# Reading a minibinder's interface with a prophage protein

The surface this binder covers is a patch of strands and flanking loops on a prophage protein, where a tryptophan lies among polar and charged side chains. The binder, 66 residues long, lays two helices across it.

Target sequence, possibly one domain of the protein: MHIKPKVEVNQLNFLASQKVVSFTQTIDSTNYNVKTDELGHKVIPAGTVFPTNDDKAIGVTYNEVDVTNGPQPVAVIQEGWLLGQRLPVVPTTAAITAMSTIHFKDIADLNTDAGSGE

Starting binder: MSEEEAFELFLEDRERNSEEAFQEVLREMIARGASPEEIERERRDGERFYREMIRHYRERFLAARQ

The two are predicted to dock like this:
Amino acid sequence: MHIKPKVEVNQLNFLASQKVVSFTQTIDSTNYNVKTDELGHKVIPAGTVFPTNDDKAIGVTYNEVDVTNGPQPVAVIQEGWLLGQRLPVVPTTAAITAMSTIHFKDIADLNTDAGSGE
Amino acid sequence: MSEEEAFELFLEDRERNSEEAFQEVLREMIARGASPEEIERERRDGERFYREMIRHYRERFLAARQ
Repeated sequence: MHIKPKVEVNQLNFLASQKVVSFTQTIDSTNYNVKTDELGHKVIPAGTVFPTNDDKAIGVTYNEVDVTNGPQPVAVIQEGWLLGQRLPVVPTTAAITAMSTIHFKDIADLNTDAGSGE
Repeated sequence: MSEEEAFELFLEDRERNSEEAFQEVLREMIARGASPEEIERERRDGERFYREMIRHYRERFLAARQ
């Protein structure tokens, strides 16, 4: 093998473009997508449809956040170009419709209702 | 500057950001060997998205002026 390290894009893997508009929201351990890690920390992954993956969605979280010790600020993307297949939970059809300023570049390939039971 | 003028400058900025976003996507598609047909489809989808986003912002601007 030769050299070379893989060329890595220095962006989050679900962003199709770095041109996003986000704002700060508050998130806590009651969020539906909270995960407990091997050290007992409660973590909400980057790319979480916020606040819920339904017609109340307002955006997608930009960063991972540890909510073990209470509510935390999180950046929530409201405008951007995303790859929905790379999100930890694929957005539902209702969530995509509610987030009208987000372009899911891979929308033709999404299993949008896999998480909703429809 | 009036509220209308400020809003139009905001939309011009959205247009610039949308074009820059498309160029980033285009560079990635070219790098991974996407076909010309795939690229043209993304151009059309991105333009449709841009028009819908602008319509959304205009509707919200008009509603807020009530």

Every structure and outcome here comes from prediction, and no binding has been measured. Each mutant is compared with the parent, meaning the best design so far, and mutations always refer to the binder.

## The middle of the interface

Q: What happens with A21P+F49L, one mutation in each helix?

A: The mutant scores far below the parent and has no reliable pose. In the parent, Ala21 rests against target Lys19 and Trp81, while Phe49 lies across target Trp81, Thr101, Ile102 and His103. Proline can distort a helix and leucine lacks a flat ring, so either could be responsible.

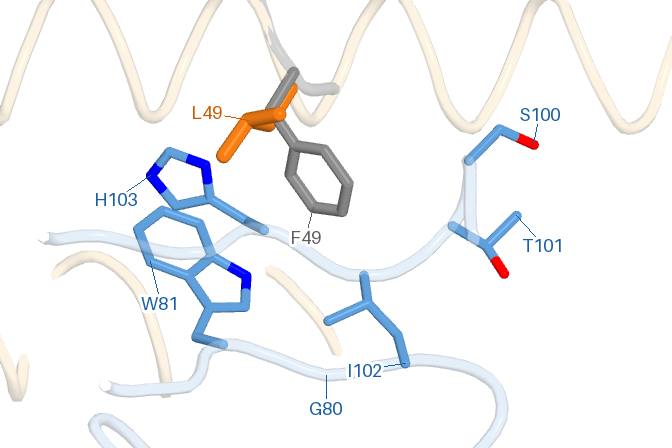
F49L overlaid on the parent's pose near target Trp81 and Thr101 to His103, with the old side chain gray, the new one orange and target residues blue. Here and below, any dashes link polar atoms that lie close in one sampled model; the discussion ignores those that don't recur across predictions.

Q: How does F49L+R60Q fare, with both mutations in helix 2?

A: It too falls far below the parent, without a dependable pose. Binder Arg60 has no lasting contact with the target, so suspicion falls on the loss of Phe49, though the pair cannot isolate it.

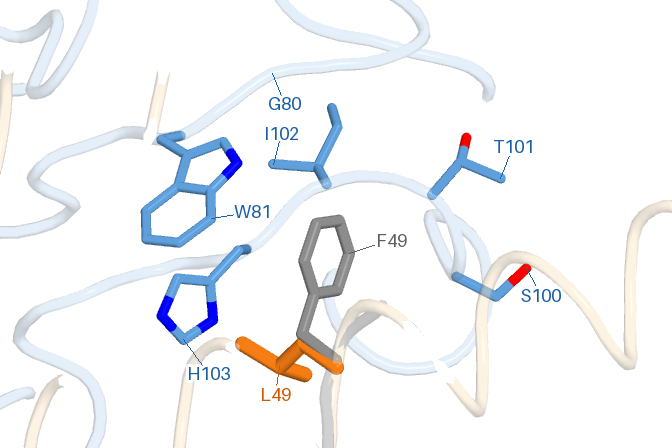
F49L overlaid on the parent's pose beside target Trp81, Thr101, Ile102 and His103.

Q: What about M1P+G46A, in the opening loop and helix 2?

A: This mutant scores above the parent and replaces it. Binder position 1 makes no steady target contact before or after. Gly46 only grazes target Trp81 and His103, whereas Ala46 packs against Trp81. The added methyl plausibly fills a gap, and alanine suits a helix better than glycine, but neither mutation is tested alone.

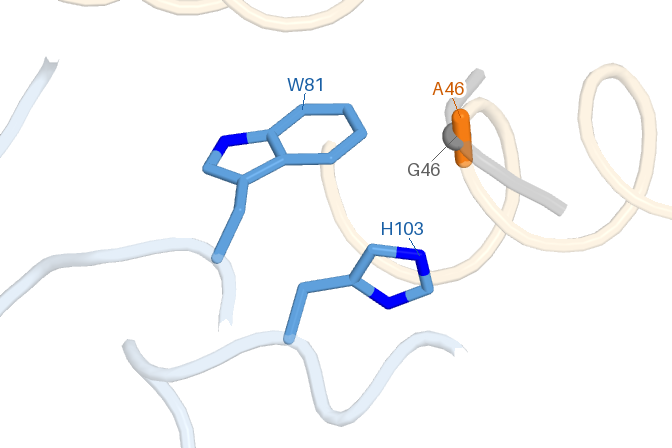
G46A with target Trp81 and His103.

Q: What does D45N do, one residue away?

A: It scores far below the parent. Both aspartate and asparagine merely brush target His103, so the contacts do not explain the drop. The lost negative charge may matter to the binder's fold or its attraction to the target.

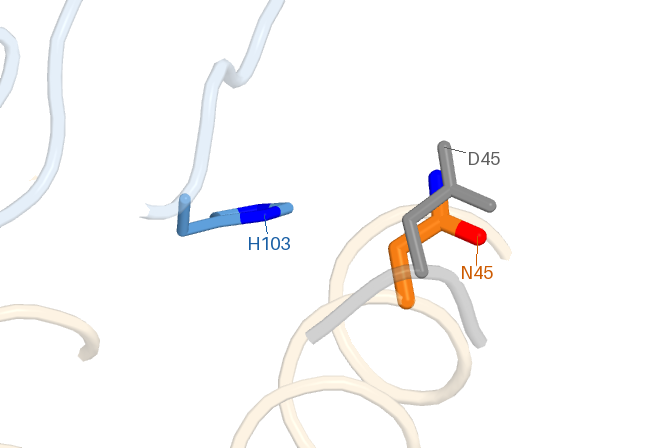
D45N beside target His103.

Q: Where does F49H land?

A: It scores about level with the parent, which stays. Binder His49 keeps the packing against target Thr101, Ile102 and His103 but loses Trp81. Histidine is smaller and more polar than phenylalanine, yet still flat, which suggests that ring shape counts here.

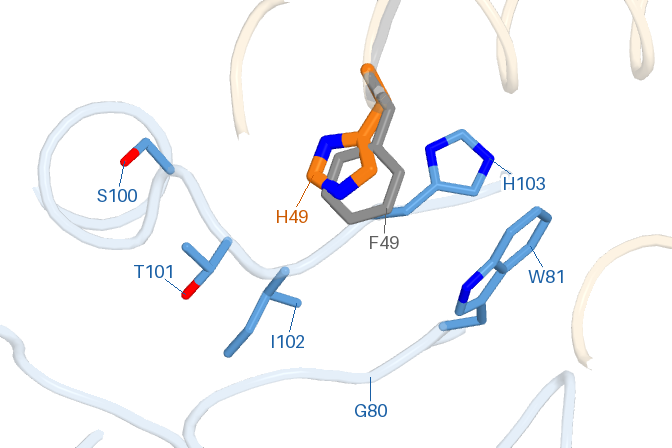
F49H among target Trp81, Thr101, Ile102 and His103.

## Charged side chains and their neighbours

Q: What follows from the charge reversal E20R in helix 1?

A: The mutant ends far below the parent, and its placement on the target is uncertain. Binder Glu20 packs against target Lys19 and forms a salt bridge with it. Arginine would put two positive charges together, probably turning attraction into repulsion.

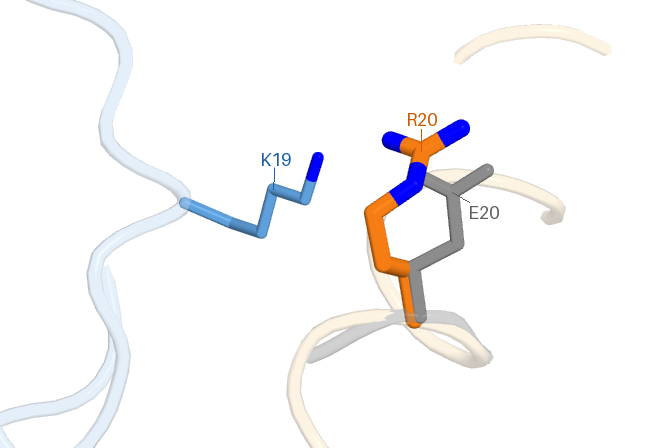
E20R overlaid on the parent's pose next to target Lys19.

Q: How does F49M+E52N compare?

A: It scores far below the parent and finds no convincing pose. Methionine is hydrophobic but flexible, and may not reproduce the broad face that Phe49 offers target Trp81 and Thr101 to His103. Binder Glu52 has no steady target contact, though its mutation could still contribute.

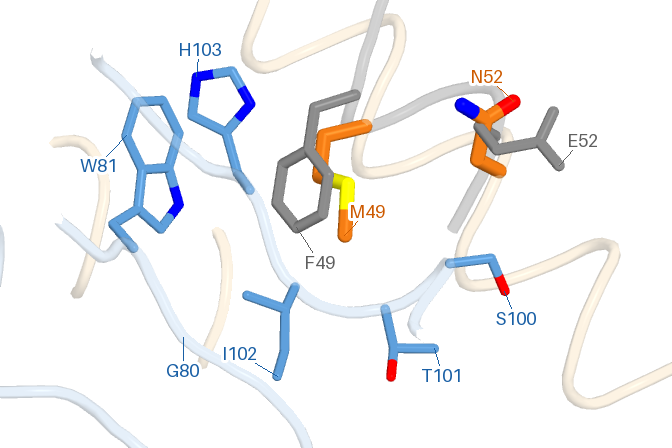
F49M+E52N with target Trp81 and Ser100 to His103.

Q: And E24H, back in helix 1?

A: This one also comes in far below the parent, with no trustworthy pose. Binder Glu24 hydrogen-bonds to target Ser17 and the backbone of Gln18, and packs against Lys19. A histidine ring probably cannot match the reach and two accepting oxygens of glutamate.

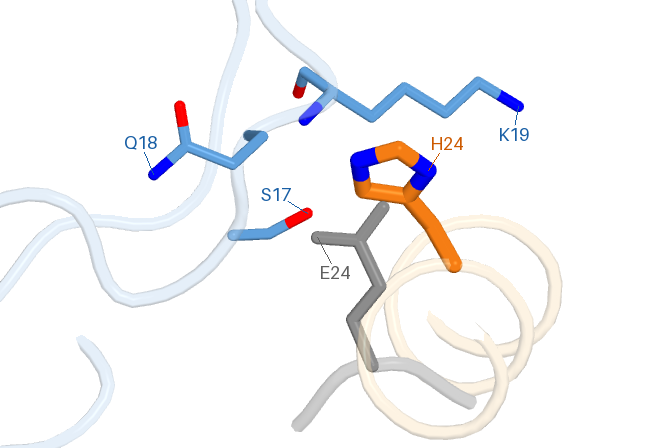
E24H at target Ser17, Gln18 and Lys19.

Q: What is the effect of R14N, earlier in the same helix?

A: The mutant scores far below the parent, and the prediction cannot place it with confidence. Binder Arg14 lies against target Glu79 and forms a salt bridge with it. Short, neutral asparagine cannot supply that charge pair, the likely reason for the loss.

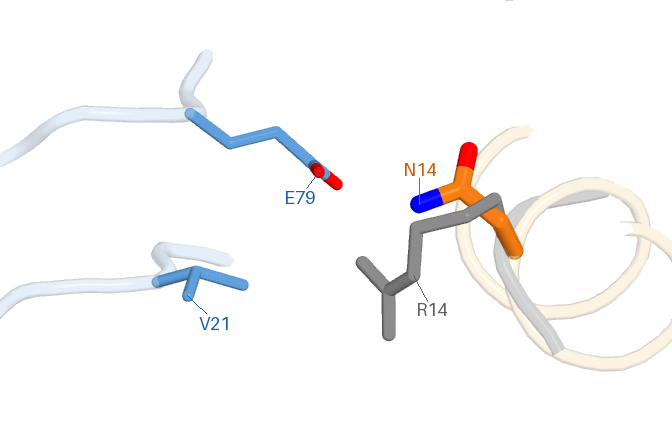
R14N overlaid on the parent's pose near target Val21 and Glu79.

## Around the target's tryptophan

Q: What does V25I, one extra carbon in helix 1, bring?

A: It scores below the parent. Like valine, binder Ile25 packs against target Ala16, Trp81 and Lys105, but nearby binder Phe22 loses its contact with Trp81. The larger side chain may nudge the helix out of a snug fit.

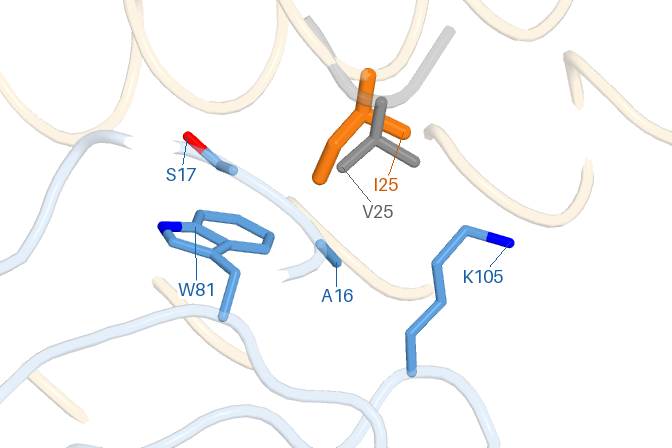
V25I among target Ala16, Ser17, Trp81 and Lys105.

Q: How does F49V do?

A: Far below the parent is where it lands, with no reliable pose. Here the replacement of binder Phe49 stands alone. Valine is probably too short to span target Trp81 and Thr101 to His103, and its branching is less comfortable in a helix.

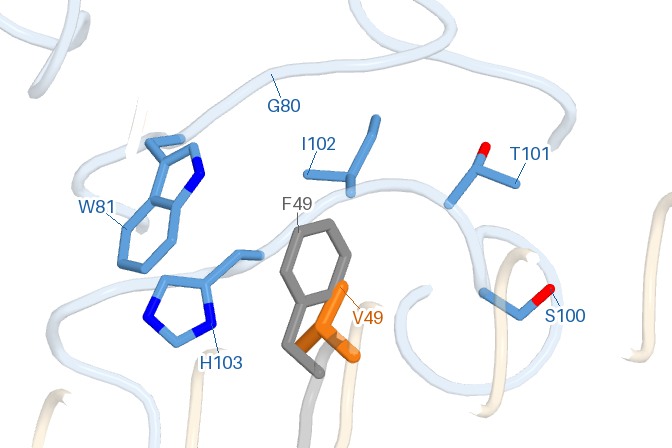
F49V facing target Trp81, Thr101, Ile102 and His103.

Q: What comes of D45N+F49G?

A: The pair scores far below the parent and yields no dependable complex. Glycine strips away the ring that covers target Trp81 and Thr101 to His103. However, D45N, beside target His103, is already costly alone, so glycine's share is unknown.

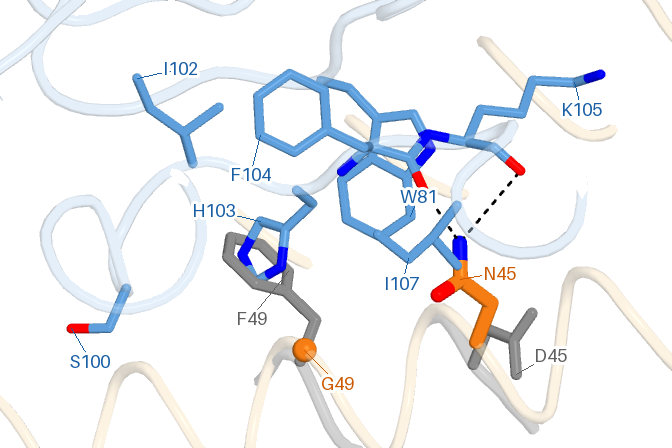
D45N+F49G near target Trp81, Ile102, His103 and Lys105.

Q: What about the adjacent mutations E24D+V25T?

A: Together they score far below the parent. Binder Asp24 keeps the hydrogen bond to target Ser17 but loses Gln18 and Lys19. Thr25, shaped like valine but more polar, keeps target Lys105 and loses Ala16 and Trp81.

Elsewhere, binder Phe22 leaves Trp81, Glu42 loses its hydrogen bond to target His103, and Arg32 moves away from the like charge of Lys105. The whole interface seems to loosen, and the blame cannot be divided.

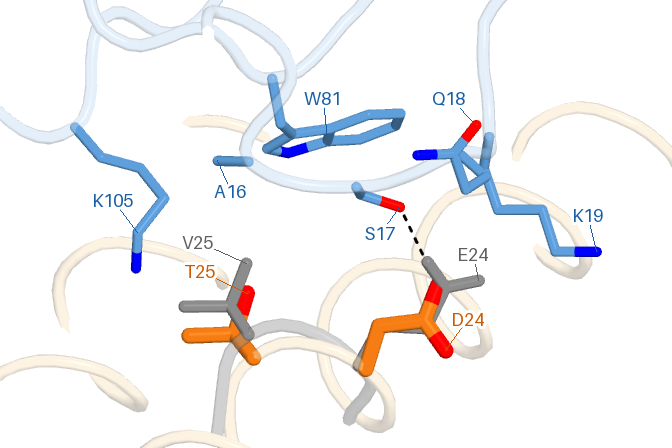
E24D+V25T with target Ala16 to Lys19, Trp81 and Lys105.

Q: How does N17W+F49M turn out?

A: It drops far below the parent, with its pose unresolved. Bulky tryptophan replaces binder Asn17, which hydrogen-bonds to target Glu79 in the parent, while methionine again replaces the ring at position 49. Either could disrupt the fit.

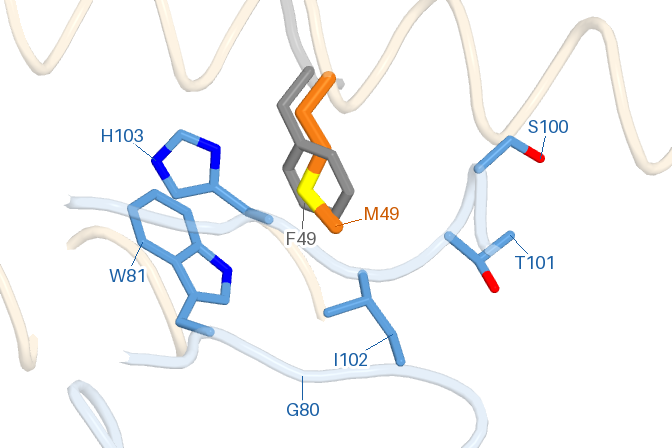
F49M beside target Trp81, Thr101, Ile102 and His103.

## Helix 2 and the target's Ser100 edge

Q: What follows from the charge reversal E52R in helix 2?

A: The mutant scores above the parent and takes its place. Binder Glu52 has no steady target contact, whereas Arg52 hydrogen-bonds to the backbone of target Ser100 and Ile102. Arginine is long and can donate to backbone carbonyls, which glutamate cannot, and these new bonds probably explain the gain.

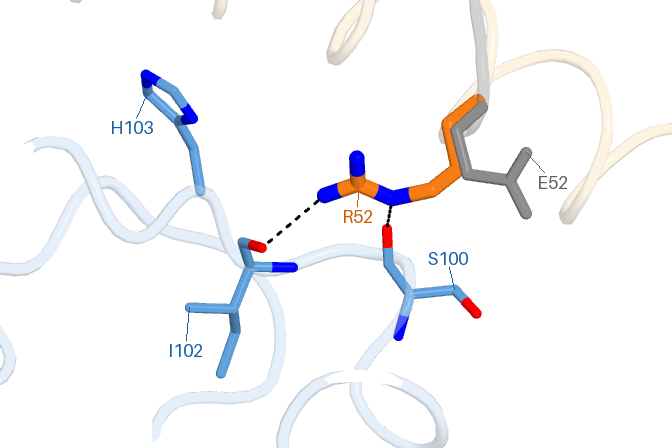
E52R with target Ser100, Ile102 and His103.

Q: How does S18N+F49H fare on this parent?

A: It scores below it. Binder position 18 only skims target Trp81 with either side chain, and His49 again keeps Thr101 to His103 while losing Trp81. Binder Arg52 trades its bonds to Ser100 and Ile102 for one to the backbone of target Thr97. F49H alone scores about level with the earlier parent, so the cost may come from S18N or from histidine unsettling Arg52.

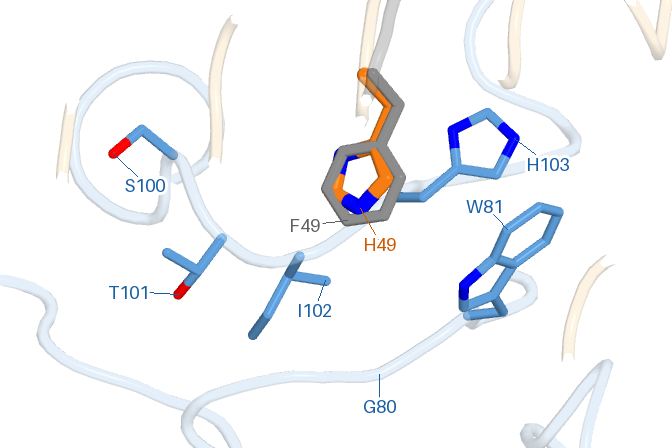
F49H with target Trp81 and Ser100 to His103.

## The middle of helix 1

Q: What does F22Y change?

A: It scores about the same as the parent, which is kept. Both binder rings pack against target Trp81, and the added hydroxyl finds no new target partner.

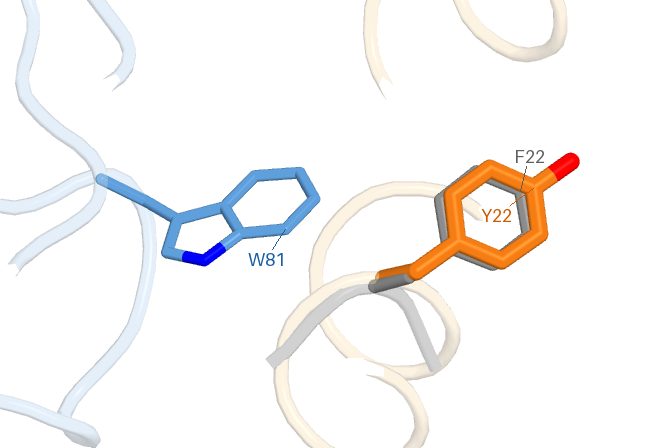
F22Y next to target Trp81.

Q: What happens with E24L?

A: The mutant scores far below the parent. Binder Leu24 still packs against target Lys19 but loses all contact with Ser17 and Gln18. Its hydrocarbon side chain cannot form hydrogen bonds, which this loop appears to require.

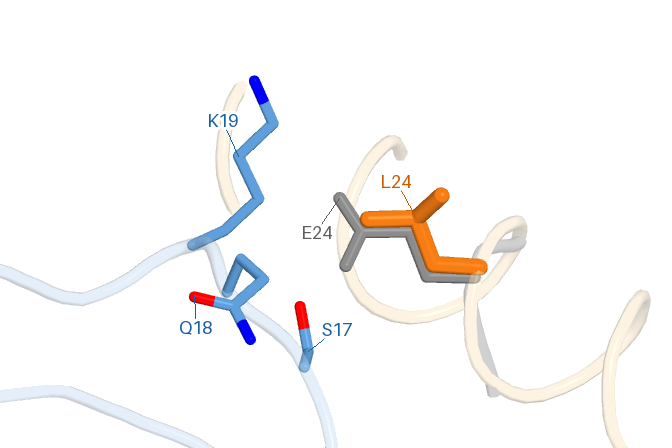
E24L at target Ser17, Gln18 and Lys19.

Q: And E24D by itself?

A: It scores below the parent. Binder Asp24 keeps the hydrogen bond and packing with target Ser17 but no longer reaches the Gln18 backbone. It forms a salt bridge with target Lys19 in place of packing there, while binder Glu20 loses its own bridge to that lysine. Keeping the charge seems to soften the loss relative to leucine or histidine, but length evidently matters too.

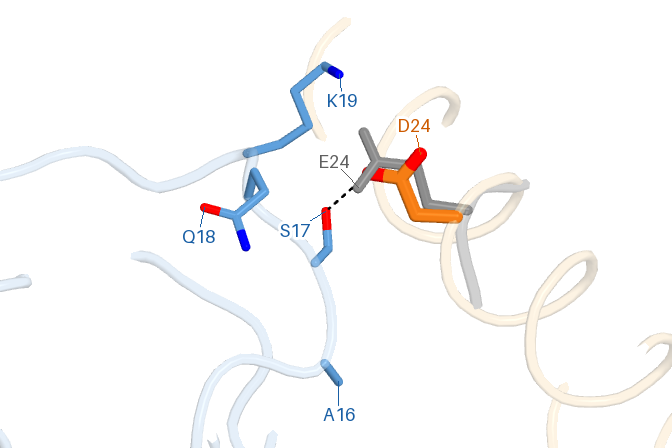
E24D with target Ala16, Ser17, Gln18 and Lys19.

## The whole interface

The best design carries M1P+G46A+E52R. It scores far above the starting binder, and its interface is predicted with confidence.

Final binder: PSEEEAFELFLEDRERNSEEAFQEVLREMIARGASPEEIERERRDAERFYRRMIRHYRERFLAARQ

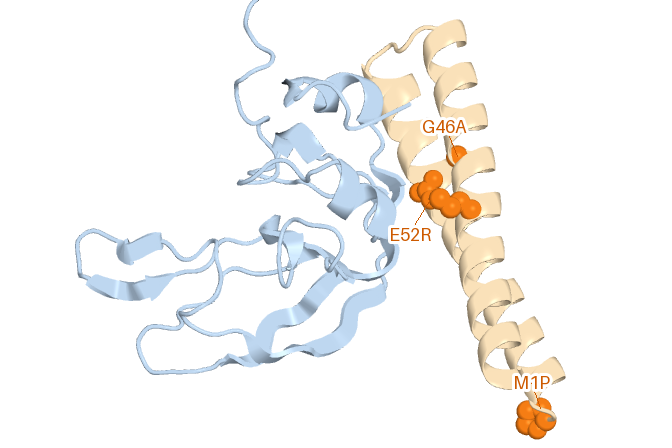
The final complex, with the target pale blue, the binder pale orange and side chains that differ from the start as orange spheres.

At the centre, the predictions favor close packing around target Trp81, supplied by binder Ala21, Phe22, Val25, Ala46 and Phe49. Position 49 appears to need a flat ring, with phenylalanine the safest choice. Position 22 accepts phenylalanine or tyrosine, and position 25 prefers valine to isoleucine.

Around that centre, they favor long, charged side chains: binder Arg14 for target Glu79, Glu20 for Lys19, Glu24 for the loop from Ser17 to Lys19, and Arg52 for the backbone of Ser100 and Ile102. Binder Glu42, Met53, His56 and Tyr57 also meet the target, but their preferences are untested.

The predictions argue against a positive charge at binder position 20, a short neutral residue at 14, a shorter or uncharged one at 24, and giving up the ring at 49. They also favor keeping Asp45, even though it makes so little contact with the target.